Student: A phenylalanine on a helix, with a glutamate and an arginine close by, marks this site on the Peptidase M15A C-terminal domain-containing protein.

The target is: MSQDPRAIQLTTNFKLSEFLHGDDAIPAPWILDNIYRLANRLQVIRDLLGKPIIINSGYRSKAHNLAVGGASHSQHLNGMAADIVVSGMPAKAVQEFLRHWSGGMGCYQHYTHLDIRPTPVRWS

The starting nanobody is: QLQLVESGGGLVQAGGSLRLSCTASGSTEDMGWFRQGPGKEREFVAYISLQSGNAVYADSVKGRFTISRDNAKNTLYLQMNSLKSEDTAVYYCAANRDPSIESFVWGKGTRVTVSS

How do they meet?

Tutor: Every structure and outcome here is a computed prediction, untested by experiment. Numbering runs sequentially along each chain, with no antibody scheme.

That phenylalanine is target Phe97, and binder Tyr47 and Phe104 rest against it. Binder Phe44 covers target Leu49 and Met89, while binder Ile101 meets target Leu48. Binder Asp30, Glu41 and Glu43 form salt bridges with target Arg99, Arg46 and Lys51, respectively. Each variant alters the best binder so far, the incumbent, and is compared with it.

Student: Is Val56→Arg tolerated without loss of affinity?

Tutor: No, predicted affinity is lost. Val56, just past CDR2, fits against target Ala93 and Glu96. The arginine variant has no reliable placement, so its contacts are unknown, but a long, charged side chain may fit poorly against this helix.

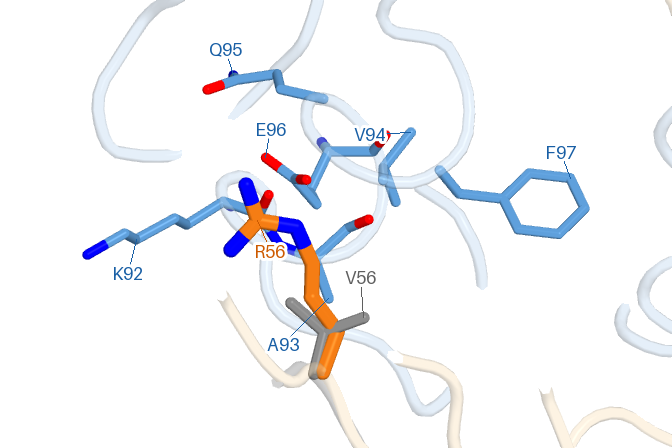
Val56→Arg overlaid on the earlier pose, with the old side chain gray, the new one orange and target residues, including Ala93 and Glu96, blue. The close-ups each come from a single predicted structure, whose polar contacts are dashed; some don't hold up in repeat predictions, and the text doesn't count them.

Student: Gain, loss or no change from Pro99→Gly?

Tutor: A large predicted gain, making this the incumbent. The CDR3 proline leans on target His100, which glycine only grazes. Elsewhere, binder Glu29 gains a salt bridge with target Arg99, and binder Phe44 reaches target Lys51. Removing proline's rigid ring may let the binder settle better.

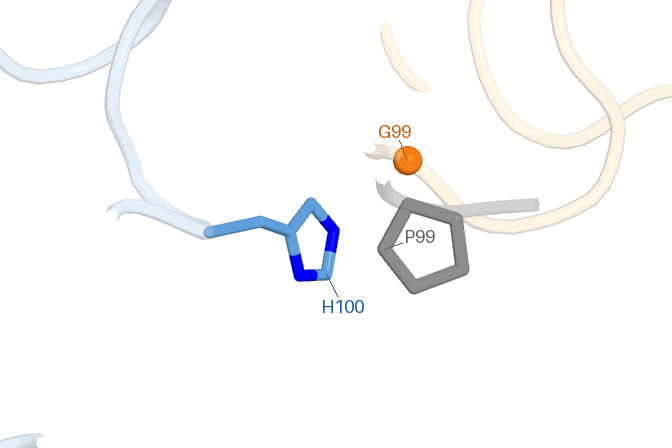
Pro99→Gly beside target His100.

Student: How does Gln51→Tyr affect affinity?

Tutor: Predicted affinity decreases sharply. In CDR2, Gln51 hydrogen-bonds to target Arg99, whereas tyrosine simply lies against it. Binder Tyr47 and Ile101 gain contact with target Glu96 and Val44, respectively, but that apparently cannot replace the polar interaction. Glutamine stays.

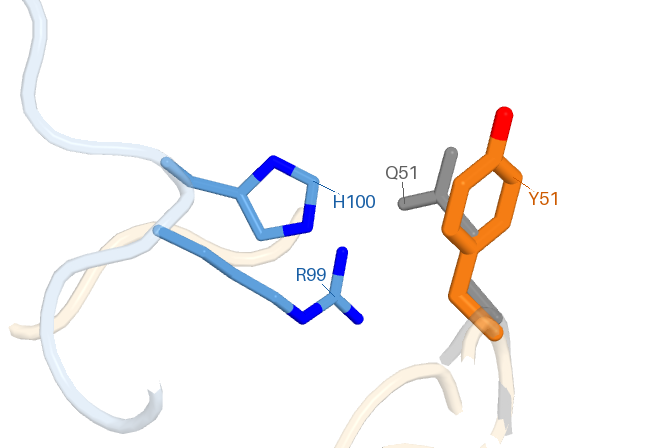
Gln51→Tyr with target Arg99 and His100.

Student: Does Glu29→Tyr undermine what the incumbent does well?

Tutor: No, it is predicted to build on it, and it is carried forward. This CDR1 position gives up its salt bridge with target Arg99, and tyrosine finds no lasting partner. Binder Ile101, however, now reaches target Val44 and Ile45, so the benefit may come indirectly, through hydrophobic packing.

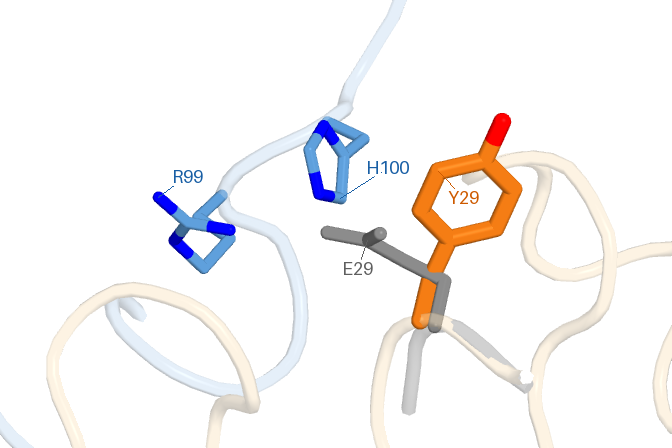
Glu29→Tyr with target Arg99 and His100.

Student: With Tyr29 in place, is Gln51→Tyr an upgrade?

Tutor: No, it is a steep predicted downgrade. The hydrogen bond to target Arg99 goes again, and this time tyrosine holds no consistent target contact. Both backgrounds suggest that the arginine prefers a smaller polar partner here.

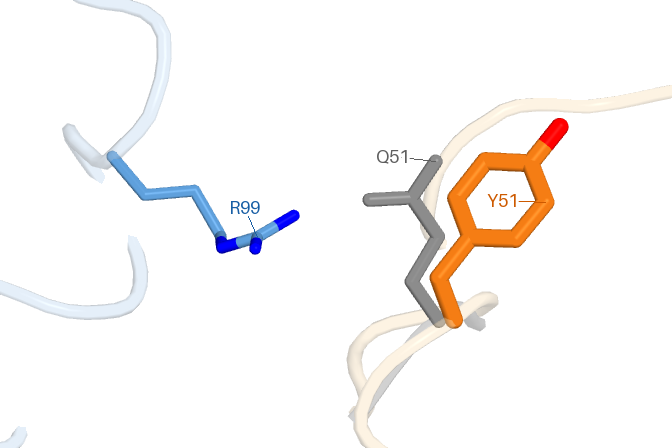
Gln51→Tyr with target Arg99.

Student: Can the binder take Asp30→Tyr without losing affinity?

Tutor: No, much of its predicted affinity is lost. Asp30 in CDR1 pairs with the positive charge of target Arg99. Tyrosine removes the negative charge and adds bulk, and the binding arrangement becomes uncertain. Either difference could be responsible.

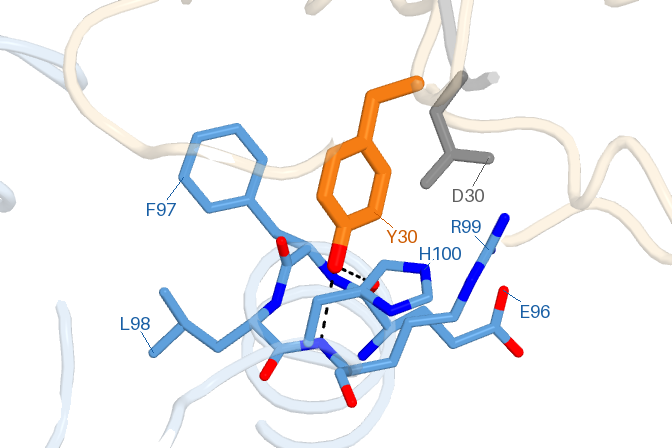
Asp30→Tyr with target Glu96 through His100.

Student: Does Asn54→His bring a gain, a loss or no change?

Tutor: A large predicted loss. Both side chains only brush target Glu96 from CDR2, so the local contacts do not explain it. Binder Tyr29 gains a hydrogen bond to target His100, but binder Gln51 loses its bond to target Arg99 and binder Glu41 leaves target Gly50, hinting at a wider shift.

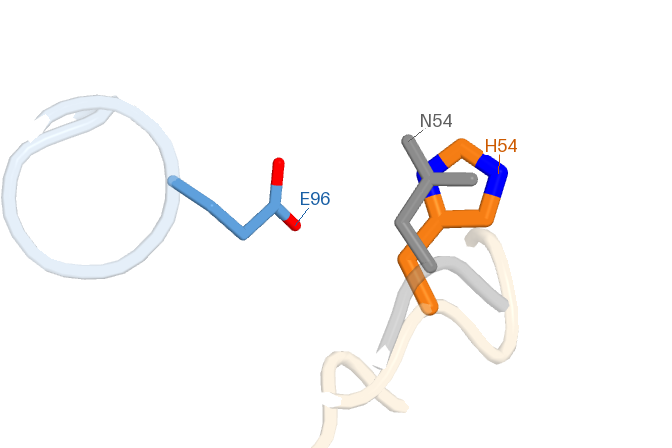
Asn54→His near target Glu96.

Student: What is the effect of Val56→Ala on affinity?

Tutor: Computed affinity decreases greatly. Alanine still touches target Ala93 but no longer reaches Glu96, and binder Phe44 loses contact with target Lys51. Taken with the arginine variant, this suggests that valine's compact, branched shape suits the space.

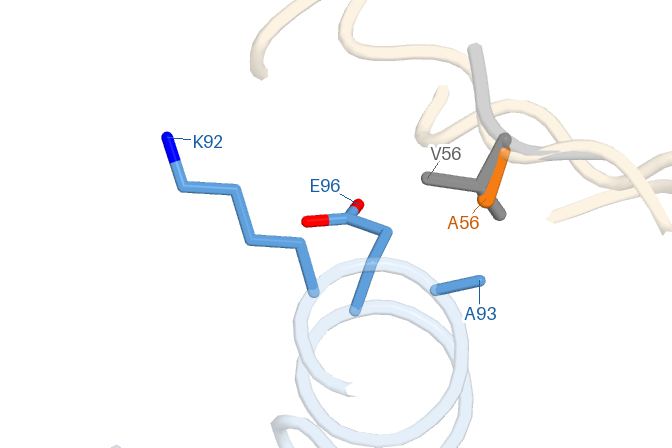
Val56→Ala with target Lys92, Ala93 and Glu96.

Student: Does Ser52→Met undermine the incumbent?

Tutor: Yes, severely, according to the prediction. Ser52 in CDR2 makes only glancing contact with target Glu96, yet the methionine variant cannot be placed with confidence. That faint contact explains little, though the loop may lack room for a long side chain.

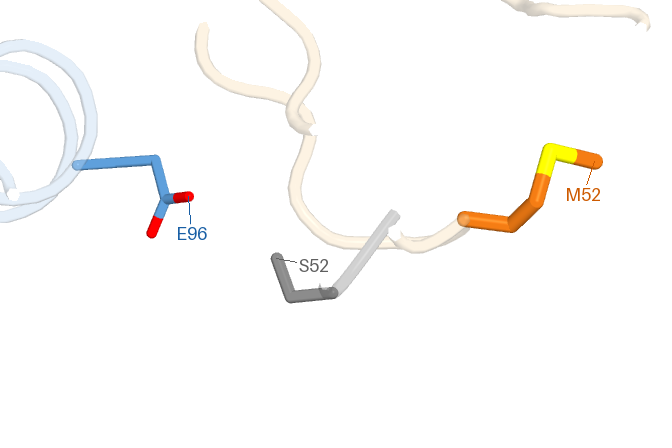
Ser52→Met overlaid on the earlier pose, near target Glu96.

Student: Is Tyr47→Ser an upgrade for binding?

Tutor: No, it is a major downgrade in modelled binding. Tyr47, on the strand entering CDR2, sets its ring against target Phe97. With serine, no dependable pose emerges. It is probably too small and polar to cover that hydrophobic ring.

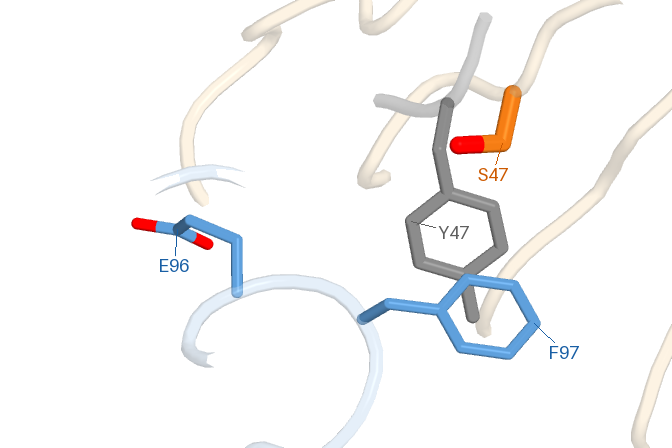
Tyr47→Ser with target Glu96 and Phe97.

Student: Is Gly99→Arg tolerated?

Tutor: No, predicted affinity falls a long way. Arginine presses on target His100, which glycine hardly reaches. Meanwhile binder Gln51 loses its hydrogen bond to target Arg99, and binder Ile101 leaves target Val44 and Ile45. Proline and arginine both make more local contact than glycine and both fare much worse, so bulk here may disturb the fit elsewhere.

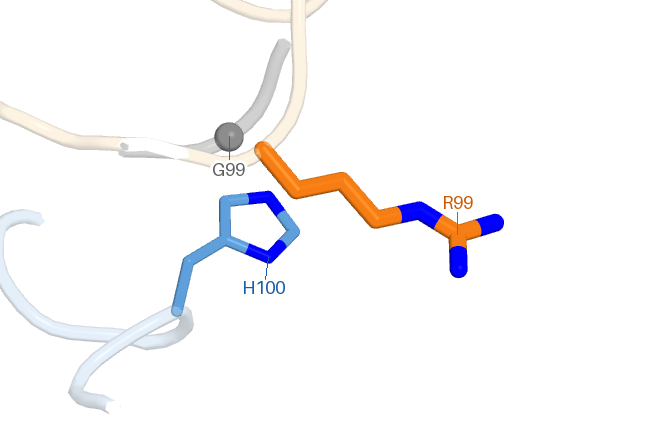
Gly99→Arg beside target His100.

Student: Gain, loss or no change from Asp30→Asn?

Tutor: A heavy predicted loss. The incumbent's salt bridge to target Arg99 gives way to an uncertain pose. Asparagine is nearly the same size as aspartate but neutral, which points to charge as the important property.

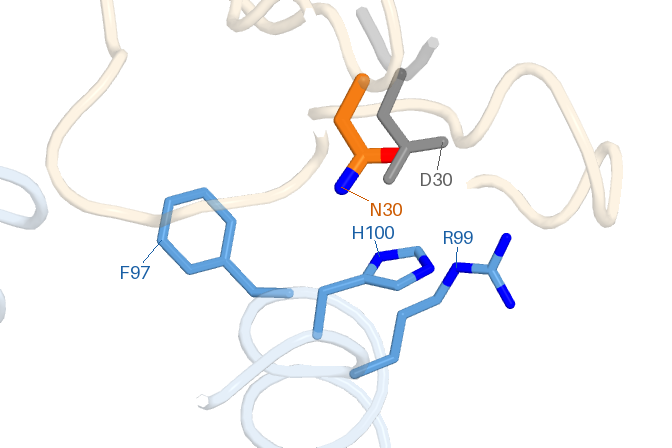
Asp30→Asn with target Phe97, Arg99 and His100.

Student: What does Phe104→Trp do to affinity?

Tutor: Expected affinity decreases markedly. At the end of CDR3, either ring sits against target Leu48 and Phe97. Binder Tyr47 even adds contact with target Glu96 and a hydrogen bond to target Arg99. The contacts leave this result unexplained, although the larger ring may fit less comfortably.

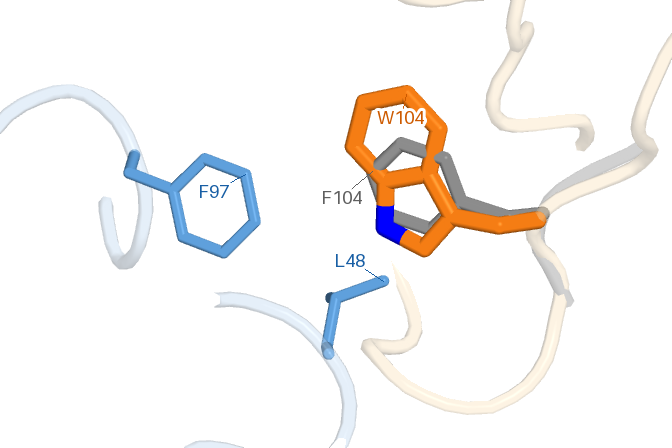
Phe104→Trp with target Leu48 and Phe97.

Student: Does Tyr47→Arg undermine the incumbent's strengths?

Tutor: Yes, it is predicted to undermine them badly. Tyrosine covers target Phe97, while the arginine variant has no trustworthy placement. Arginine has the length that serine lacks, so reach alone seems insufficient, and a nonpolar surface probably matters.

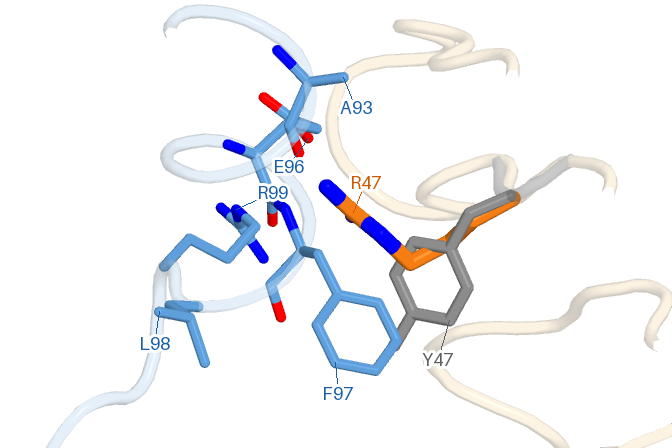
Tyr47→Arg overlaid on the earlier pose, with target Glu96, Phe97 and Arg99.

Student: Is Asp30→Thr an upgrade over the incumbent?

Tutor: No, it is a large predicted downgrade. Threonine can hydrogen-bond but cannot reproduce the salt bridge to target Arg99, and the pose is again unresolved. Tyrosine, asparagine and threonine differ in shape, so their shared lack of charge is the likeliest cause.

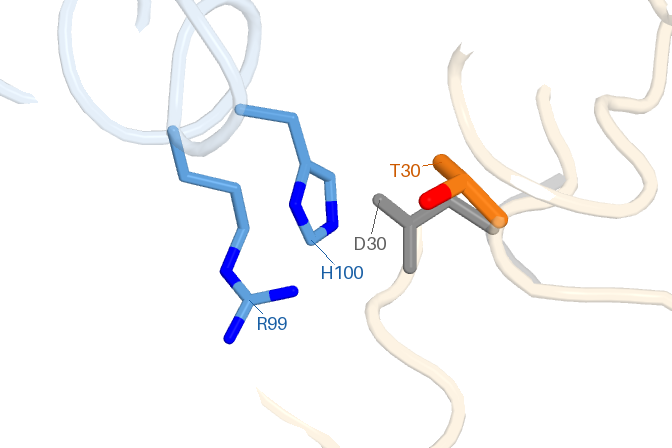
Asp30→Thr overlaid on the earlier pose, with target Arg99 and His100.

Student: Is Gln51→Asp tolerated without loss of affinity?

Tutor: Yes, and predicted affinity even improves, so this becomes the incumbent. Glutamine's hydrogen bond to target Arg99 is replaced by a salt bridge, plus a hydrogen bond to target His100. Binder Asn54 also gains a hydrogen bond to target Glu96, and binder Asp59 gains one to the backbone of target Met89.

These gains seem to outweigh the costs. Asp51 lies near the like charge of target Glu96, binder Ile101 leaves target Val44, and binder Asp30 loses its bridge to target Arg99. The new aspartate appears to take over as that arginine's partner.

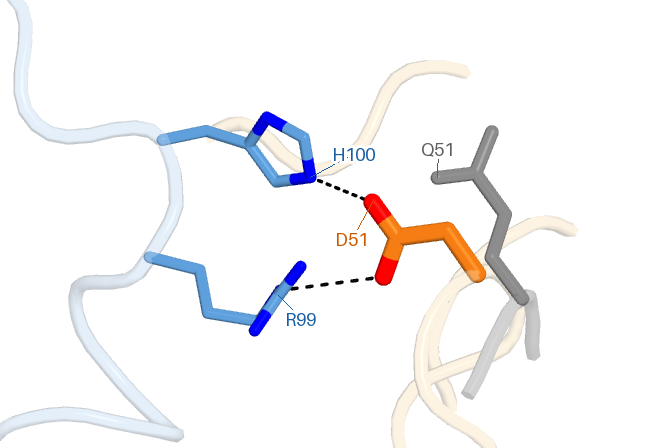
Gln51→Asp with target Arg99 and His100.

Student: Gain, loss or no change from Tyr47→Leu?

Tutor: Essentially no predicted change, so tyrosine stays. Leucine also rests on target Phe97, suggesting that hydrophobic bulk can serve without an aromatic ring. Binder Asp30 regains its bridge to target Arg99, perhaps offsetting the lost interactions of binder Asp51 with target His100 and binder Asn54 with target Glu96.

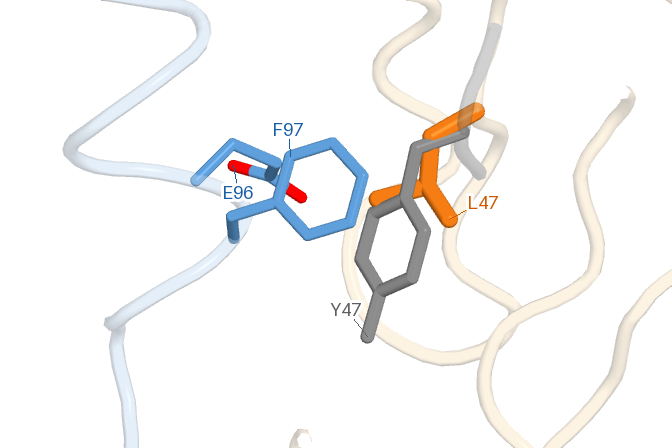
Tyr47→Leu with target Glu96 and Phe97.

Student: How does affinity respond to Ser52→Glu?

Tutor: Predicted affinity decreases steeply. In this incumbent, serine hydrogen-bonds to target Glu96, whereas glutamate finds no stable partner. Binder Ser49 also loses its bond to that residue, and binder Asp51 loses its links to target Arg99 and His100, though binder Asp30 recovers its salt bridge. Another acid near binder Asp51 and target Glu96 may cause repulsion, and, as with methionine, length may be a problem.

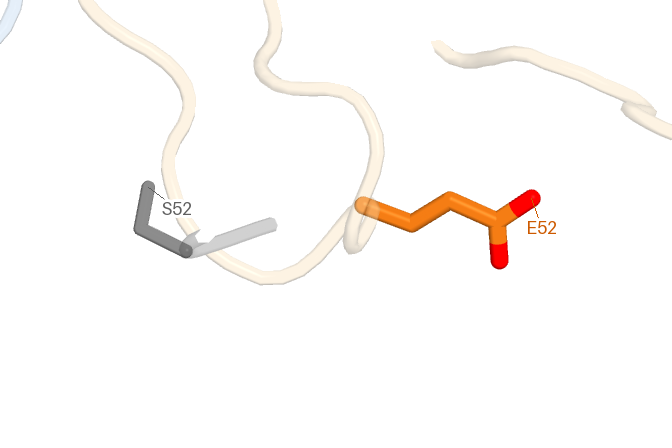
Ser52→Glu with the old binder overlaid on the new pose and no target residue near enough to draw.

Student: Which design comes out best overall?

Tutor: The one carrying Glu29→Tyr/Gln51→Asp/Pro99→Gly. It is predicted to be far better than the start, and its interface is modelled confidently, with binder Tyr29 now resting on target His100.

Its sequence is: QLQLVESGGGLVQAGGSLRLSCTASGSTYDMGWFRQGPGKEREFVAYISLDSGNAVYADSVKGRFTISRDNAKNTLYLQMNSLKSEDTAVYYCAANRDGSIESFVWGKGTRVTVSS

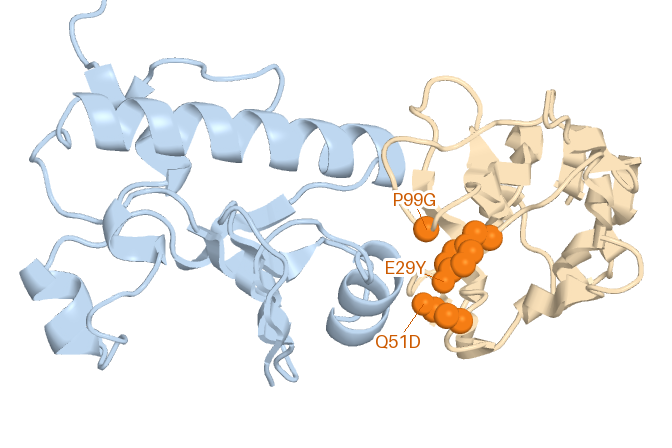
The whole final complex, with the target pale blue, the binder pale orange and the side chains that differ from the start as orange spheres.

Student: What does this target want from a binder?

Tutor: The predictions favor hydrophobic cover for target Phe97, Leu48 and Leu49, supplied by binder Phe44, Tyr47, Ile101 and Phe104. On the binder, position 47 accepts tyrosine or leucine, 104 prefers phenylalanine to tryptophan, and 56 does best with valine against the target helix.

They also favor an acidic partner for target Arg99. The best design supplies binder Asp51 and retains Asp30, whose neutral replacements all fare poorly alongside Gln51. Target Glu96 is met by small, neutral hydrogen-bonding residues, binder Ser49, Ser52 and Asn54. Binder Glu41, Glu43 and Glu102 pair with target Arg46, Lys51 and Arg41, and binder Asp59 bonds to the backbone of target Gly88 and Met89, though no variant tests those binder positions, or Phe44 and Ile101.

The predictions disfavor replacing binder Gly99 with proline or arginine, putting serine or arginine at 47, and crowding CDR2 with tyrosine at 51, methionine or glutamate at 52, or histidine at 54.